The surface this binder covers joins a helical face, part hydrophobic and part polar, to a strand rich in acidic residues and the loop leading into it. It belongs to a DUF2249 domain-containing protein from Mycobacteriaceae, and the binder is a nanobody. All structures and outcomes here are computed, and none has been checked by experiment.

The target sequence: MFMTLFDDPHAIDDTDEFDVRQIPKSQRHPMIFARFDALAAGESFVLVNSHDPIHLREEFARDRPGAYEWRYLEGSQSDRLWRIRIVRITEGDLLGLL

The starting nanobody: QVQLVESGGGLVQAGGSLRLSCAASGNIGSNRFMGWYRQTPGSQRELVATIFVNERRPAGNTNYVDSVKGRFTISGDNAKNTVYLQMSSLKPEDTAVYYCNLLRLGSRGGENDNYWGQGTQVTVSS

Co-folded model of the target and the binder:
């Protein structure tokens, strides 16, 4: 099998892309958190967005501290393409402590 | 490759209730959002409610547009691959064509696949 992201240490698996560019802006963040909260510990997804989701990153830091890893895979303002891997950490029991 | 069959629309007086159903078949994927959008003539489709469905976790996370919170409830039956929208305390401004939507989350390098039902008319008379 050939993967276009072979150099990515968090290589994409079969079910992990979530492209929000066609989702109304006001609904993106609630749906992204719904996707994240459905992950088991150690699972991840790749968020695909048209801009750097700085406010979403701030929400994760505020609302899910210590529960995730955030890794930019690709970011281009001129191409309007940003791809971020968001990983649910194996210490996911922190959701019960938050 | 995905088929969505909607039912449950119709005419109802303000304050009444309706229940929409949407049955999905075909290659619907392990991870998906299902839900409802609505549209009036001359407007874009508006998201109404969604539920995230994972094959392993039948109780899904839900999301609603503010104008329907407390009045509409989305739920799912994974055994039937069906979602329901229970609409209560209906108002004339809820009048629209309601479309079932299935967003099958993509795999490596791909976009999500987005599927729509044919639409069902909901009309709320004052």
């Amino acid at each position: 099998m050939f993967m276009t992201l072979f150099d990515d240490p968090h290589a994409i698996d079969d079910t992990d892309e979530f492209d929000v560019r066609q989702i109304p802006k006001s609904q993106r963040h609630p749906m992204i958190f719904a996707r994240f909260d459905a992950l088991a510990a150690g699972e991840s997804f790749v968020l695909v967005n048209s801009h750097d989701p700085i406010h979403l990153r701030e929400e994760f830091a505020r609302d899910r501290p210590g529960a995730y890893e955030w890794r930019y895979l690709e970011g281009s303002q001129s191409d309007r393409l940003w791809r971020i891997r968001i990983v649910r950490i194996t210490e996911g029991d922190l959701l019960g402590l938050l | 490759q995905v088929q969505l069959v909607e039912s449950g629309g119709g005419l109802v007086q303000a304050g009444g209730s309706l229940r929409l159903s949407c049955a999905a078949s075909g290659n619907i994927g392990s991870n998906r959002f299902m839900g409802w959008y609505r549209q009036t003539p001359g407007s874009q489709r508006e998201l109404v409610a969604t539920i995230f469905v994972n094959e392993r976790r039948p109780a899904g996370n839900t999301n609603y547009v503010d104008s329907v919170k407390g009045r509409f409830t989305i739920s799912g039956d994974n055994a039937k691959n069906t979602v329901y929208l229970q609409m209560s305390s209906l108002k004339p401004e809820d009048t629209a064509v309601y479309y079932c939507n299935l967003l099958r989350l993509g795999s490596r390098g791909g976009e999500n696949d987005n599927y729509w039902g044919q639409g069902t008319q909901v009309t709320v008379s004052s």

Numbering is sequential along each chain, with no antibody scheme. At the outset, the binder's Phe33 (CDR1) rests on the target's Phe18, Met31 and Ala34, and Phe52 (CDR2) on Arg35 and Ala38. Framework residues meet the helical face too, while CDR3 runs along the strand. Every round alters the best binder so far, called the parent sequence, and is judged against it.

What happens with Thr50→Ile + Arg108→Met, in CDR2 and CDR3? The pair is computed to be unfavorable. Thr50 only grazes the target's Met31, and Arg108 brushes Ile12, Asp13 and Glu17, yet the variant cannot be placed reliably. Removing a positive charge beside acidic residues may hurt, but the two substitutions cannot be separated.

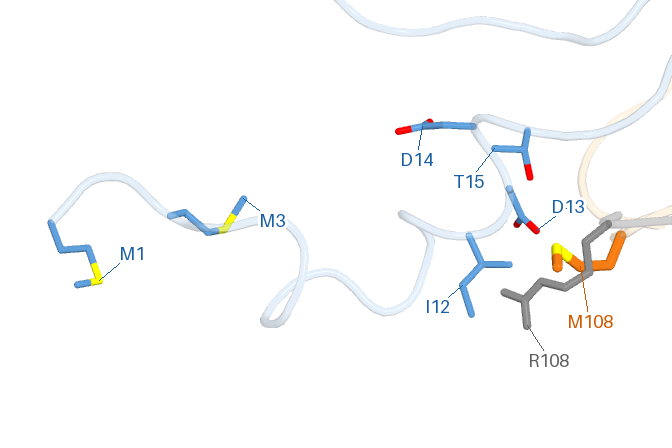
Arg108→Met near target Ile12, Asp13, Asp14 and Thr15, with the old side chain gray, the new one orange and the target's residues blue. Only one of the repeated predictions is pictured each time, with dashes for its possible hydrogen bonds; the text goes by what most predictions agree on, which may be fewer bonds.

How does Asn112→Arg, in CDR3, fare? It comes out behind in the prediction. Asn112 lies against the target's Asp19 and hydrogen-bonds to its backbone, whereas arginine keeps no lasting contact. Opposite charges might seem a natural match, but a backbone hydrogen bond depends on geometry that the long arginine probably misses.

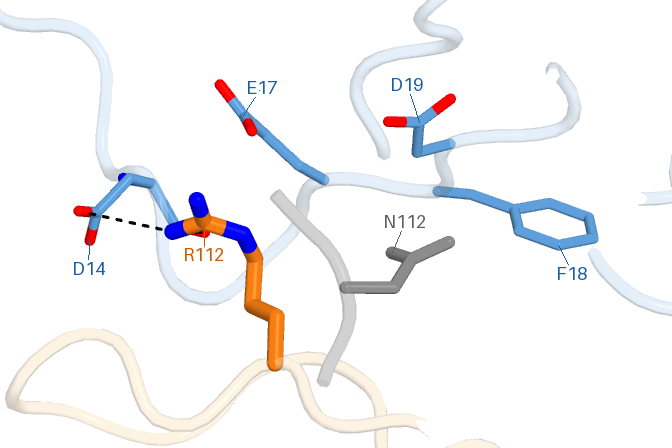
Asn112→Arg beside target Glu17, Phe18 and Asp19.

And Asn112→Trp at the same spot? This variant is less likely to bind, by the model. The hold on the target's Asp19 gives way to an uncertain placement of the whole binder. A rigid indole is plausibly a poor stand-in for a small amide.

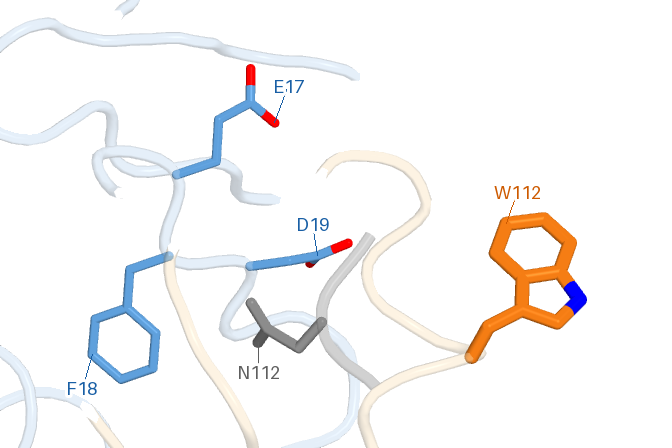
Asn112→Trp near target Glu17, Phe18 and Asp19, with the variant laid onto the parent's pose.

What does Phe52→Trp do in CDR2? It is computed to be strongly unfavorable. The phenyl ring sits against the target's Arg35 and Ala38, and with tryptophan no dependable arrangement emerges. Both side chains are aromatic, so the likely difficulty is fitting the larger ring against the helix.

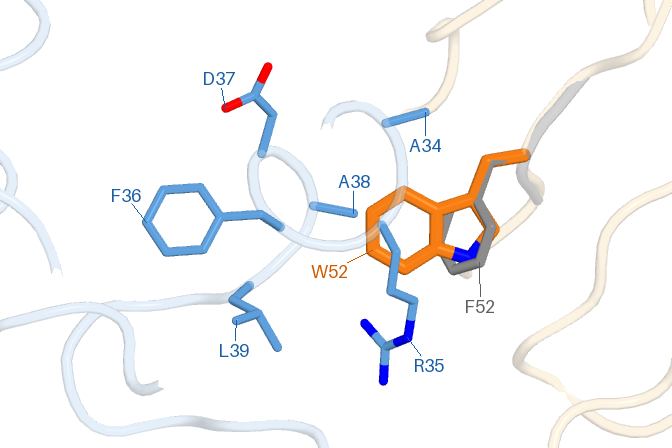
Phe52→Trp near target Ala34, Arg35 and Ala38, with the variant superposed on the parent's pose.

Where does Asn112→Val leave the binder? Behind the parent sequence in the prediction, and without a trustworthy pose. Valine is close to asparagine in size, but its side chain cannot hydrogen-bond to the backbone of the target's Asp19. That suggests compactness alone is not enough here.

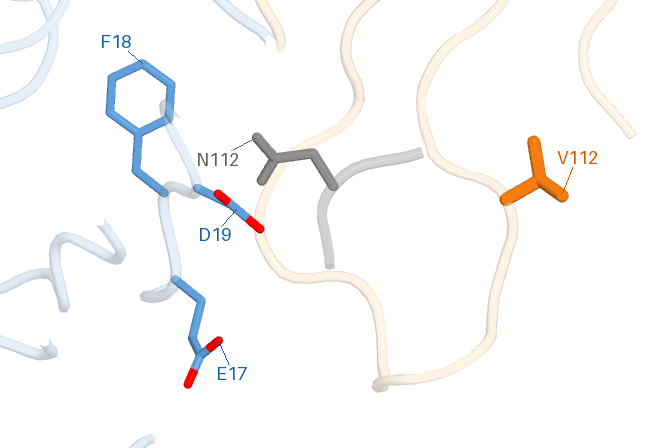
Asn112→Val near target Glu17, Phe18 and Asp19, with the variant set onto the parent's pose.

What of Gly106→Gln + Gly110→Tyr, both in CDR3? Together they make binding less likely, by the model. Gly106 forms a backbone-to-backbone hydrogen bond with the target's Glu17, which Gly110 just skims, and the variant finds no settled position. Glycine permits bends that other residues resist, so either substitution might reshape the loop.

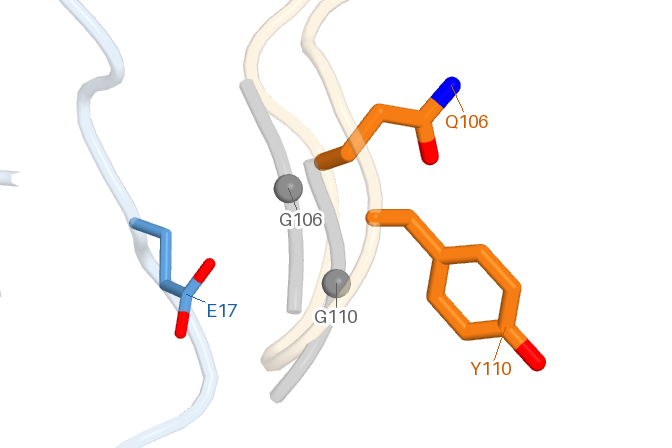
Gly106→Gln + Gly110→Tyr beside target Glu17.

How does Thr50→Leu compare? It comes out about level in the prediction, and the parent sequence stays. Leucine packs against the target's Pro30 and Met31, where threonine hardly reached, but the binder shifts. Its Leu47 trades Gln27 for Pro30, Phe52 picks up Ala34, Asn61 leaves Ala34 to hydrogen-bond with the Asp37 backbone, and Asn63 loses Pro30. The gains and losses appear to cancel.

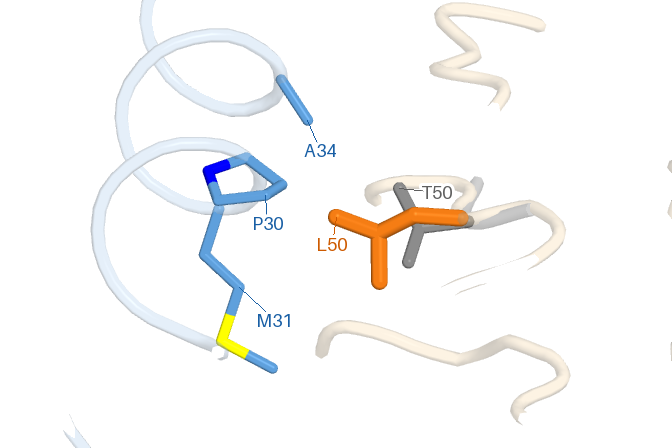
Thr50→Leu near target Pro30, Met31 and Ala34, with the old binder laid onto the new pose.

What comes of Ile28→Thr, in CDR1? It is computed to be favorable, and is carried forward. Neither residue makes steady contact with the target, so the contacts do not explain the gain. A more polar side chain might suit the loop itself, though that is conjecture.

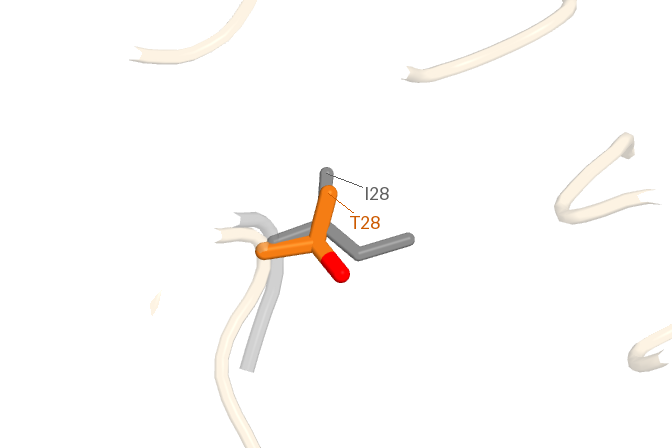
Ile28→Thr, with no target residue close enough to be drawn.

What does Asn112→Gln bring? The binder comes out far ahead in the prediction, and this becomes the parent sequence. Glutamine does what asparagine did, resting on the target's Asp19 and hydrogen-bonding to its backbone. Its extra methylene may let the amide reach with less strain. Set beside arginine, tryptophan and valine, it points to a preference for a neutral amide.

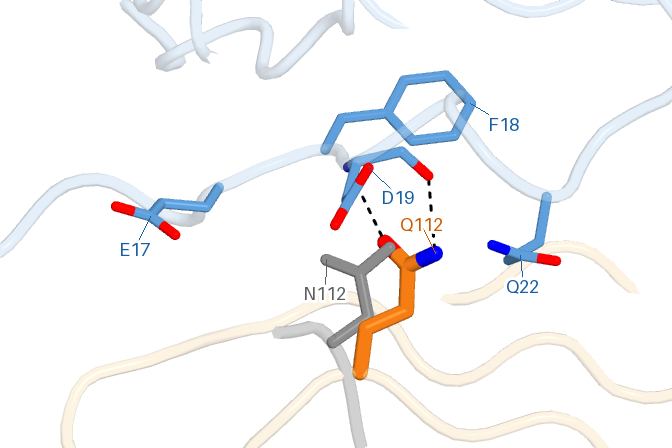
Asn112→Gln among target Glu17, Phe18, Asp19 and Gln22.

How about Arg57→Trp + Gly106→Glu, in CDR2 and CDR3? This variant is much less likely to bind, by the model. In the current parent sequence, Arg57 forms a salt bridge with the target's Glu43. Tryptophan lies on Ala38 instead, and the binder's Arg56 takes over the bridge. Framework Tyr37 also loses its hydrogen bond to the target's Gln27. Glu106 keeps the backbone bond to Glu17 but brings negative charge to an acidic strand. Either substitution could be responsible.

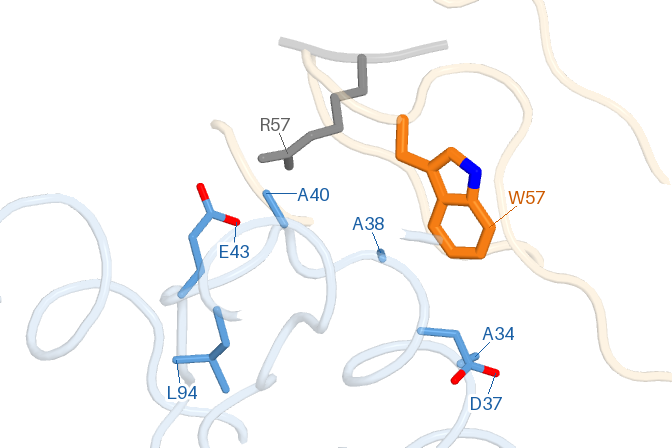
Arg57→Trp near target Asp37, Ala38 and Glu43.

What follows from Leu105→Val, in CDR3? A large setback in the prediction. Valine still meets the target's Phe18, as leucine does, but the pose moves and the binder's Asn63 loses a hydrogen bond to the Pro30 backbone. Perhaps the shorter side chain reaches Phe18 only by pulling the rest of the interface out of place.

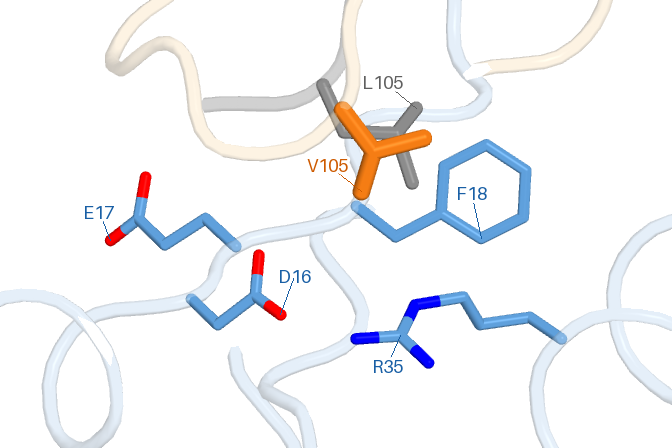
Leu105→Val beside target Asp16, Glu17, Phe18 and Arg35.

What is the effect of Thr50→Phe + Gly110→Asp? The pair is computed to be favorable, and both substitutions enter the parent sequence. Thr50 has no steady contact in the outgoing parent, while phenylalanine spreads over the target's Pro30, Met31 and Ala34, although the binder's Asn63 lets go of Pro30. Position 110 has no steady partner before or after. A broad ring on this nonpolar patch is the likelier explanation, but neither substitution is tested alone.

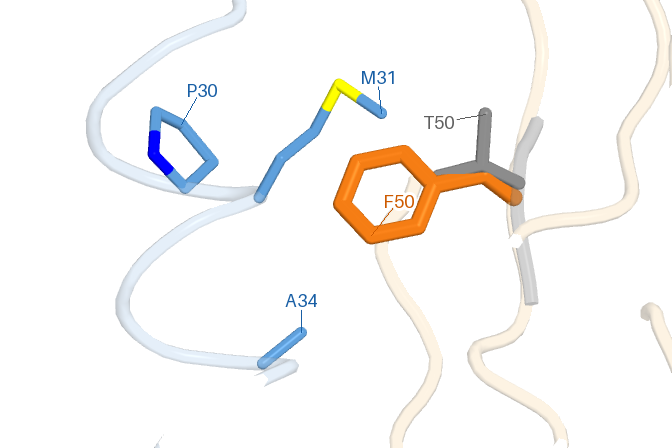
Thr50→Phe against target Pro30, Met31 and Ala34.

How do Asn31→Ser + Phe50→Leu, in CDR1 and CDR2, turn out? They fall far behind in the prediction. Leucine retains only the target's Met31, giving up Pro30 and Ala34. Serine lacks the faint touch Asn31 had on Asp16 and Arg35, and the binder's Arg108 loses a backbone hydrogen bond to Thr15. With leucine earlier doing no better than threonine, the wider ring seems valuable, though serine may share the cost.

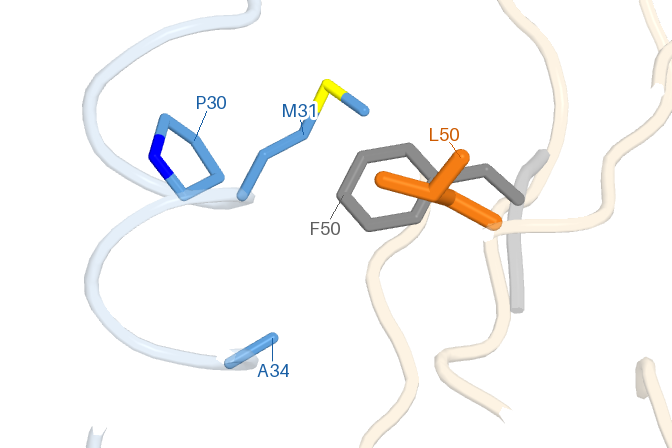
Phe50→Leu near target Pro30, Met31 and Ala34.

What does Phe33→Asp mean for the binder? It is far less likely to bind, by the model. The binder's ring nestles against the target's Phe18 and Met31, and with aspartate no reliable pose is found. The substitution removes nonpolar surface and puts a charge where it would probably be costly to bury.

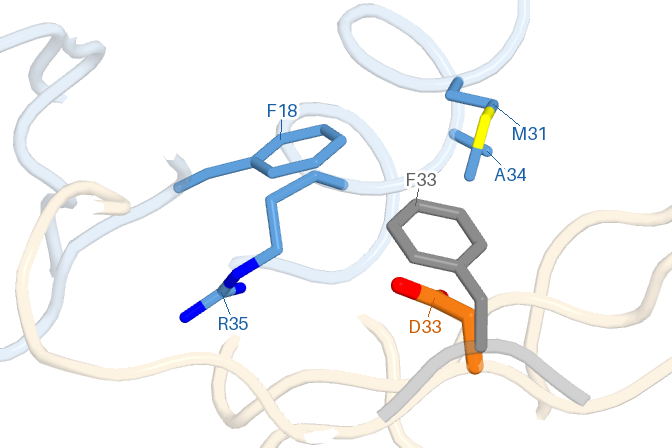
Phe33→Asp near target Phe18, Met31, Ala34 and Arg35, with the variant laid onto the parent's pose.

And what about Phe33→Asn? This is also computed to be highly unfavorable. Packing on the target's Phe18 and Met31 is again replaced by an unresolved placement. Asparagine resembles aspartate but is neutral, so charge seems not to be the whole story, and the missing ring is the common factor.

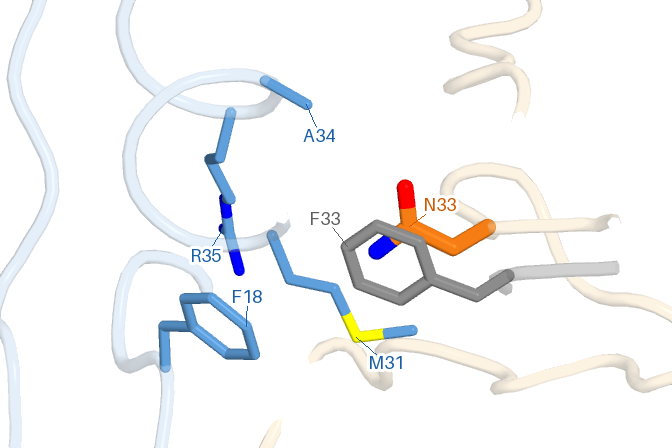
Phe33→Asn near target Phe18, Met31, Ala34 and Arg35.

Where does Phe33→Val + Gln112→His land? Far behind the parent sequence in the prediction. The binder takes a different pose, with valine off the target's Phe18 and scarcely reaching Met31, and histidine on Gln22 instead of Asp19. Valine may be too small and histidine a poor mimic of the amide, but their shares are unknown.

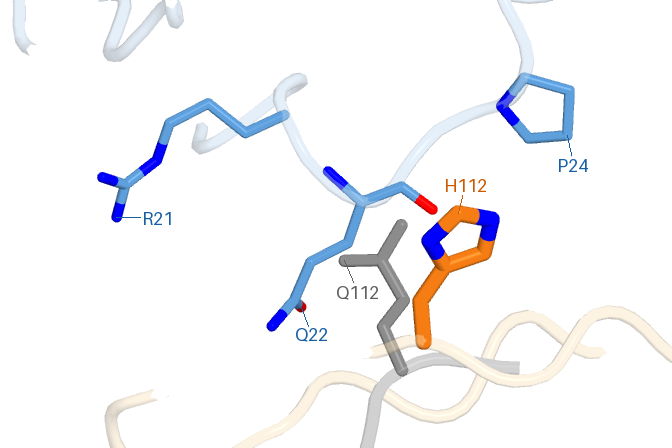
Gln112→His near target Arg21, Gln22 and Pro24, with the old binder laid onto the new pose.

The best design overall carries Ile28→Thr + Thr50→Phe + Gly110→Asp + Asn112→Gln. It comes out far ahead of the start in the prediction, with a confidently modelled interface.

Its sequence: QVQLVESGGGLVQAGGSLRLSCAASGNTGSNRFMGWYRQTPGSQRELVAFIFVNERRPAGNTNYVDSVKGRFTISGDNAKNTVYLQMSSLKPEDTAVYYCNLLRLGSRGDEQDNYWGQGTQVTVSS

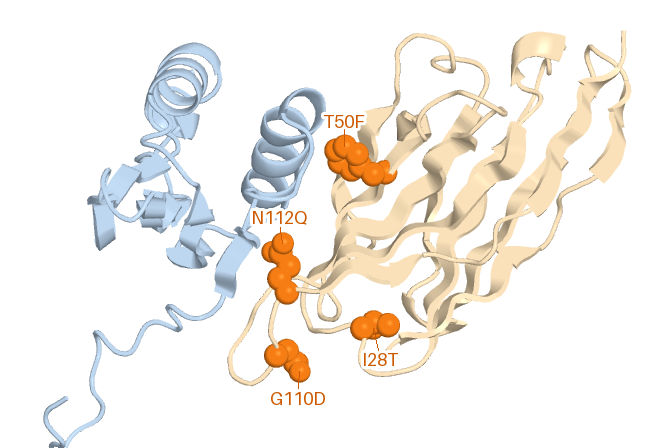
The whole final complex, with the target pale blue, the binder pale orange and the side chains that differ from the start as orange spheres.

So what does this target want from a binder? Over the helical face and Phe18, the predictions favor fitted hydrophobic side chains: the binder's Phe33 on Phe18 and Met31, Phe52 on Arg35 and Ala38, and Leu105 on Phe18. Phe50, covering Pro30, Met31 and Ala34, probably belongs with them. From the framework, Tyr37 and Leu47 hold the target's Gln27, and Asn61 meets Ala34.

Along the strand and loop, the predictions favor hydrogen bonds to the target's backbone, above all from a glutamine at 112 to Asp19. The binder's Gly106 pairs with Glu17, and Ser107 and Arg108 with Thr15. Its Arg57 and Arg108 form salt bridges with Glu43 and Asp13, though neither was replaced alone. Thr28 is favored without a steady contact.

The predictions argue against small polar residues at binder position 33, tryptophan at 52, valine at 105, and arginine, tryptophan or valine at 112. Replacing Gly106 calls for caution, although the evidence there comes only from paired substitutions.